# Fitting a nanobody to an acidic phosphatase surface

An acidic loop beside a helix presents a mixed chemical problem. Its carboxylates and backbone groups need new partners when they lose water, while the nonpolar side chains among them call for a close fit. Here that surface belongs to a protein-tyrosine-phosphatase from Corynebacterium, and the binder is a nanobody.

Target sequence: MADTKNHNGTNHNGPKTYSINFVCTGNICRSPMAEVMARQAIKDAGLATQVDIASCGIDGWHVGEGADERTVAELREIGLDGSDHVAQQFGPPAGDTDLFIAMDTGHRSTLIARGVDENRVALMRSFDPEAEDEPSVADPYYGGVDGFTRVRKEIEASLPGLIEHIQSQLD

Starting nanobody: QVQLQESGGGLVQAGGSLRLSCAASGSIENVLFMTWYRQAPGKQREWVATMTLLGREYYASSVEGRFTLSRDNAKNTVYLQMNSLKPEDTAVYYCNLRLVSGNYWGQGTQVTVSS

The two are predicted to dock like this:
């Protein structure tokens, strides 16, 4: 990874900034859950003023809708509030994002096919040292409640590695 | 893409030591996880040790206290120092480097511990 351009809003060598965008299919299940959880983890690490966090979907089916009620329920189980989420679709404004975090390999492949540099796309579970090669967070939409709990736990396991990565990008 | 080459394996008596090296074809400063795995004949591959980007180290209970990770960013090399070796440590040892862009594996190096 050569030079990163995660700066501005500061005079003279002030603190660098970094932007991340979580990506799933509809931006109602997996990526809103990751966004809300990551925002809290970044806040807890003292990085909130340096990190811009968003999420989006590959498809536009749900643009303008809130998160799936099952996602909201899982977040509430850990004291977090997903009720303000508004689904949005991946598009040109997201092109200035430093790192896209794809929930599964299909999302990663689609982002690359749409012109995102592969060095700017990671799988969510790549930040989990116990996850195997090319690990996905499977779509819980058609499953039972256990699927949403699994998604939350997989995201939780990935957050420490993600925070380490962000810290390394901020110096 | 990053290519990896392990070295330092060999035959050693129980109680002895070896240092494995994993040399990368490019910089390792931004590697998310530097992990060693091993696979004994007829067994599944097992996790041995991981060093994170910021230097946290994790070890399987079977090797903790005997094995130590280190790295040399100037040489793009990750090391596994293996002390107090046991016959049970006999395996092919594999290095894995995980970057944002993907995972990279070495070819493996054989470690044989005789009693």

All structures and binding outcomes here are computed, and none is measured. Numbering is sequential along each chain, not by an antibody scheme. Residues above 115 are the target's, and the rest are the binder's unless stated otherwise.

At the start, F33 in CDR1 lies against target F127, D128 and P129. CDR2 meets the helix bearing E164, and R98 in CDR3 hydrogen-bonds to the backbone of S126, D128 and A131.

## The helix and the acidic loop

Does L32I/L53N/L99R compromise binding relative to the starting nanobody? No, it is a predicted improvement. I32 keeps target F127 but releases H165, and the N53 amide adds a hydrogen bond to S168 that leucine cannot make. Position 99 has no stable contact either way. Elsewhere, Y37 and R98 gain bonds to the loop backbone. These polar contacts may help, though no substitution can be credited alone. All three carry forward.

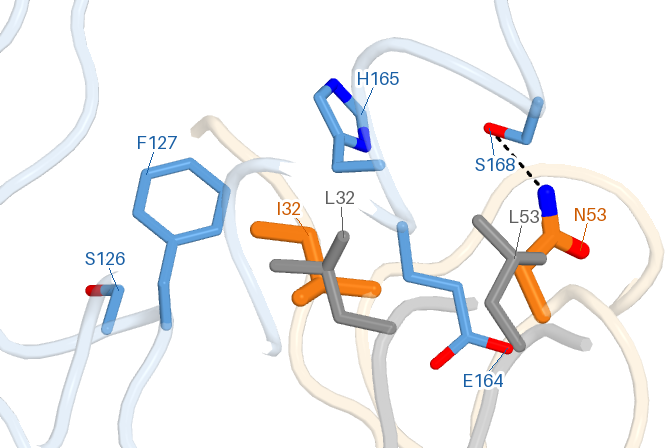
L32I/L53N near target F127, H165 and S168, with old side chains gray, new ones orange and target residues blue. Dashes in these pictures mark polar contacts in a single prediction; the text goes by what most predictions agree on, which may be fewer bonds.

Does R56D/N103R do anything to binding at all? Yes, it greatly weakens predicted binding. R56 forms a salt bridge with target E164, whereas D56 puts two negative charges together. R103 trades a hydrogen bond to D133 for bonds to the A131 and E132 backbone, while Y37, W47 and T50 lose loop contacts. Repulsion is a plausible cause, but either substitution could contribute.

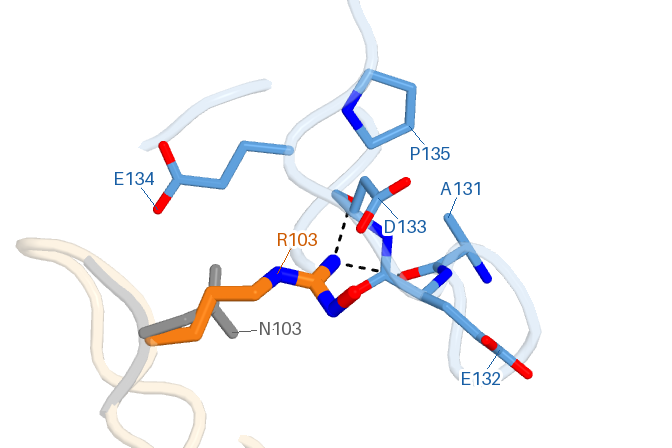
N103R beside target A131, E132 and D133.

Is the N103Y mutant an improvement over the running best? No, it is a predicted step backward. Tyrosine bonds to target S126 instead of D133, and the bonds from N53 to S168 and R98 to E132 disappear. Like arginine, it may be bulky enough here to disturb other contacts.

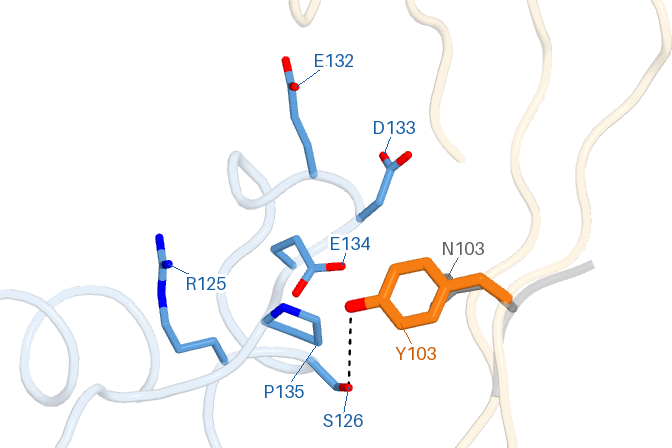
N103Y with target S126 and D133.

Does R56Y cost anything in binding? No, predicted binding holds about level. Tyrosine still rests against target E164, without the salt bridge. N103 gains a bond to the D133 backbone, and N53 loses its bond to S168. Positive charge at 56 therefore seems dispensable, but with no clear gain the running best keeps R56.

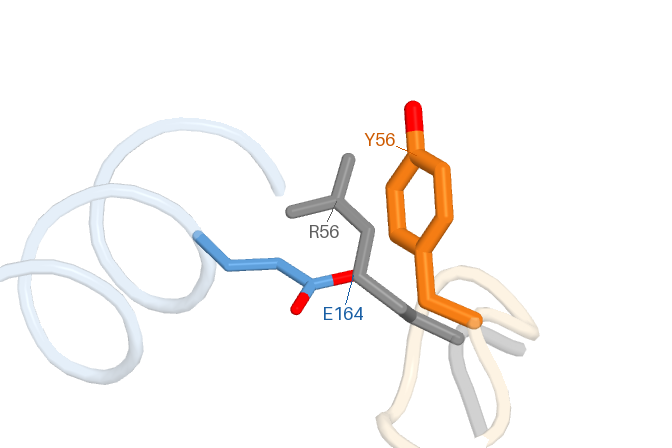
R56Y next to target E164.

## CDR1 and the patch around target F127

Does F33Y compromise binding relative to the running best? Yes, severely, in the prediction. F33 nestles among target F127, D128, P129 and G161. The mutant cannot be placed reliably, so its contacts are unknown, but the added hydroxyl may lack room or a polar partner.

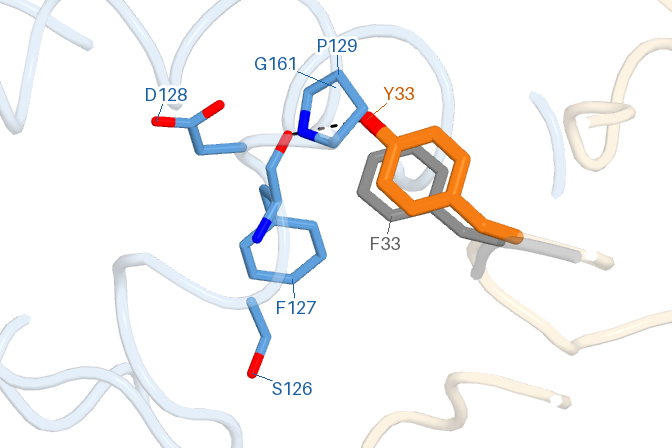
F33Y among target F127, D128, P129 and G161.

Does I32F/F33M/S101R affect binding at all? Yes, predicted binding is far weaker, and the binding geometry becomes uncertain. The mutant adds bulk beside target F127, replaces the ring at 33 with a flexible chain, and enlarges a serine that touches target R108 and E118. Any of these could be responsible.

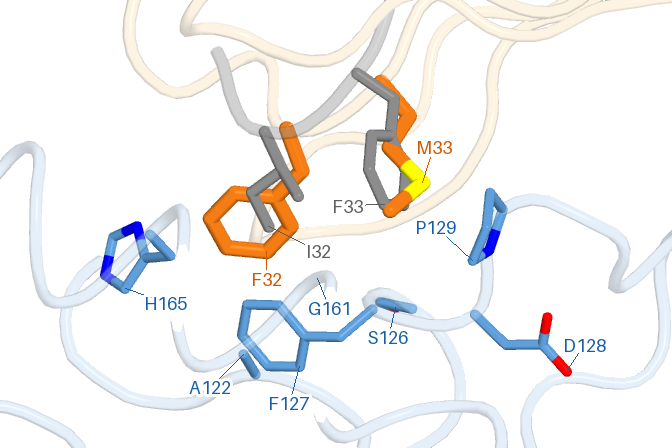
I32F/F33M near target F127, P129 and H165.

Is the F33N mutant an improvement over the running best? No, it is a large predicted step backward, again without a dependable placement. A small polar amide probably cannot replace the ring's broad contact with target F127 through P129. Together with F33Y, this suggests a patch selective for both size and nonpolar character.

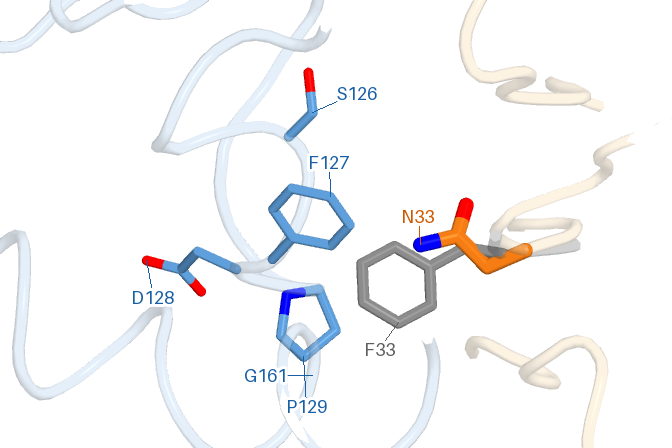
F33N, laid onto the earlier design's pose, with target F127, D128 and P129.

## Around target E164 and H165

Does T52S cost anything in binding? No, it gains predicted binding. Serine keeps the hydrogen bond to target E164 while shedding threonine's methyl group and its packing contact. The smaller residue may let the hydroxyl settle more comfortably. S52 joins the running best.

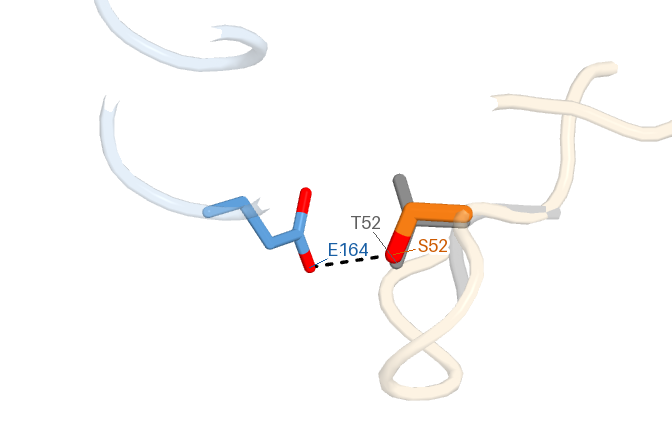
T52S beside target E164.

Does I32L/S52T/R99L compromise binding? Yes, predicted binding falls sharply with these three reversions. L32 reaches target S126 and H165 as well as F127, T52 presses on E164 again, and position 99 still has no stable partner. Meanwhile F33, Y37 and W47 each lose a loop contact. Extra local packing may come at the expense of the fit along the loop.

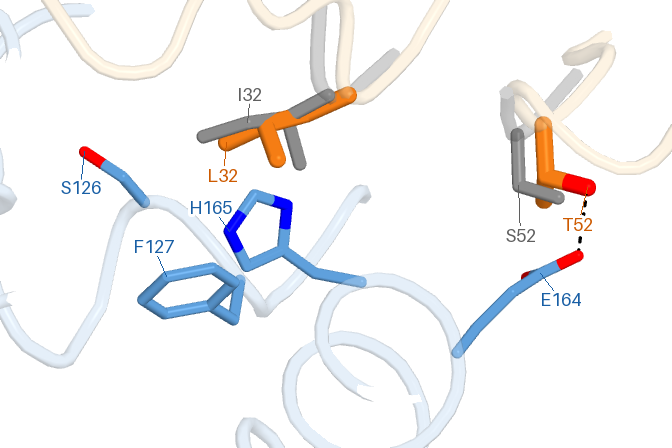
I32L/S52T with target S126, F127, E164 and H165.

Does I32L/S52T/V100I do anything to binding? Yes, it is predicted to weaken it. L32 and T52 behave as in the previous mutant. I100 leaves target V121 and reaches target L99, F127 and H165, while R56 and Y58 lose contacts with E164, and N103 with D133. Both mutants fit a preference for I32 and S52, though only position 52 has been tested alone.

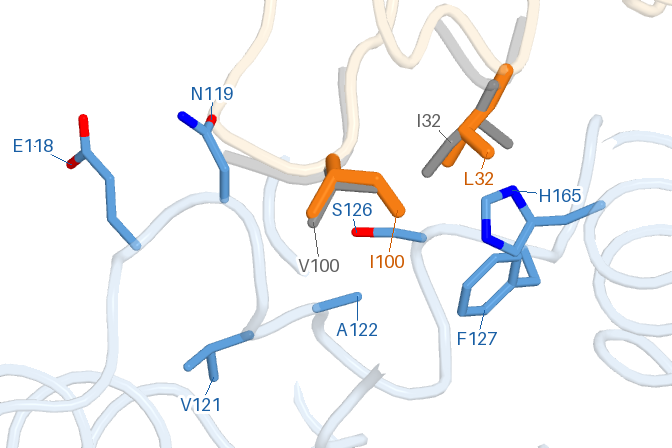
I32L/V100I near target N119, A122, F127 and H165.

Is the R56T mutant an improvement over the running best? Yes, a predicted improvement. A hydrogen bond to target E164 replaces the salt bridge. A short hydroxyl side chain may engage this carboxylate with less loss of freedom than a long, flexible arginine. T56 carries forward.

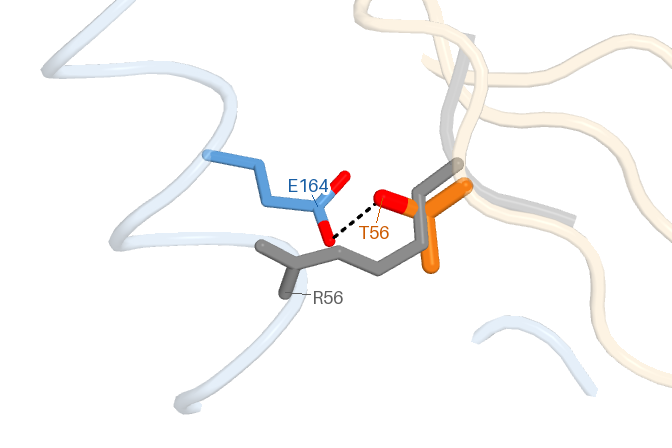
R56T facing target E164.

## Across CDR2 and CDR1

Does I32Y/T50I/N53G cost anything in binding? Yes, much predicted binding is lost, and no reliable complex emerges. Isoleucine lacks the hydroxyl of T50, which bonds to the target P129 backbone. Tyrosine may crowd F127, and glycine may loosen CDR2 where N53 only grazes S168. Their effects cannot be separated.

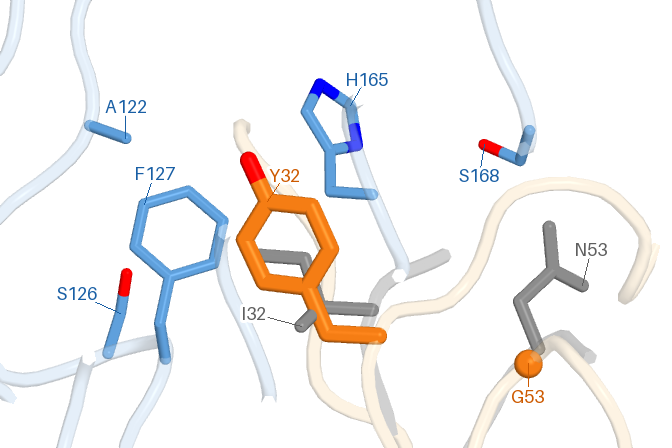
I32Y/N53G near target F127, H165 and S168.

Does T56Y/Y58F compromise binding relative to the running best? Yes, heavily, by prediction. Y56 lies against target E164 and F58 stays on P129, but both positions lose their hydrogen bonds to E164. A new bond from the L54 backbone apparently does not compensate. Since Y56 is tolerated earlier alongside Y58, losing both partners may be what hurts.

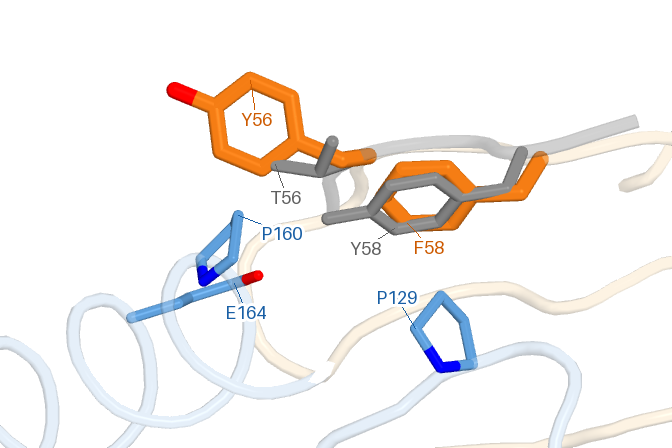
T56Y/Y58F with target P129, P160 and E164.

Does L54K change binding at all? Yes, it weakens predicted binding. Lysine keeps contact with target E164 and Q167, loses S168, and gains a salt bridge to D171. That ion pair may be worth less than leucine's nonpolar cover along the helix, and L54 stays.

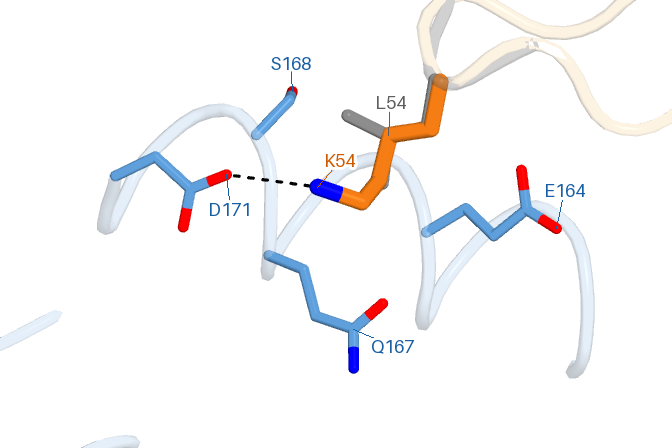
L54K alongside target E164, Q167, S168 and D171.

Is the I28L/M34R mutant an improvement over the running best? Yes, it is predicted to bind better, and both substitutions are kept. Neither position touches the target consistently before or after, so the contacts do not explain the gain.

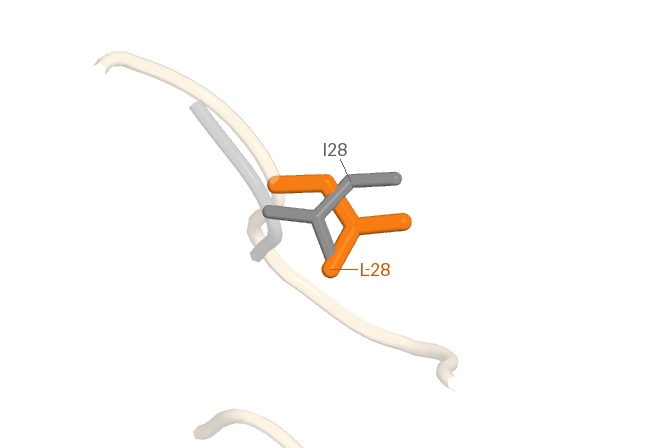
I28L, with no target residue close enough to be drawn.

## The whole interface

The best design overall carries I28L/L32I/M34R/T52S/L53N/R56T/L99R. It is predicted to bind far better than the start, with a confidently modelled interface.

Final nanobody: QVQLQESGGGLVQAGGSLRLSCAASGSLENVIFRTWYRQAPGKQREWVATMSNLGTEYYASSVEGRFTLSRDNAKNTVYLQMNSLKPEDTAVYYCNLRRVSGNYWGQGTQVTVSS

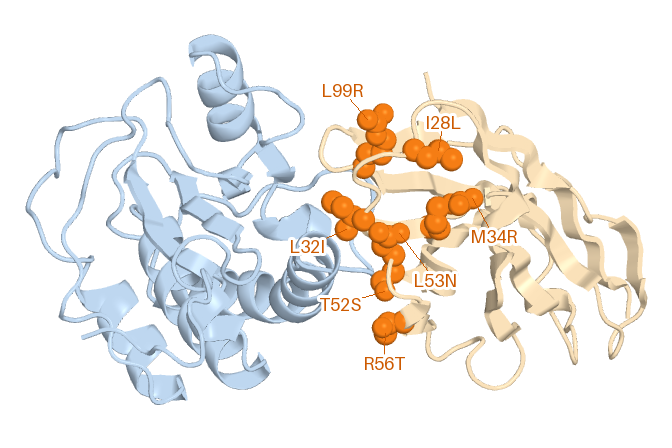
The final complex, with the target pale blue, the binder pale orange and side chains that differ from the start as orange spheres.

The predictions favor phenylalanine at binder position 33 against target F127 through P129, with isoleucine beside it at 32. On the helix, they favor the hydroxyls of S52, T56 and Y58 around target E164, and nonpolar L54 across E164, Q167 and S168. The target backbone in and beside the acidic loop takes hydrogen bonds from Y37, W47, T50 and R98, while R45 pairs with E132, although none of these binder residues is tested alone.

The predictions disfavor replacing F33, putting lysine at 54 or adding tyrosine's bulk at 103. With less certainty, because the substitutions come in groups, they also disfavor aromatic rings at 32, a negative charge at 56 and removing the hydrogen-bond partners of target E164. Acidic as this surface is, the modelled helix contacts favor close fit and well-placed hydroxyls over salt bridges.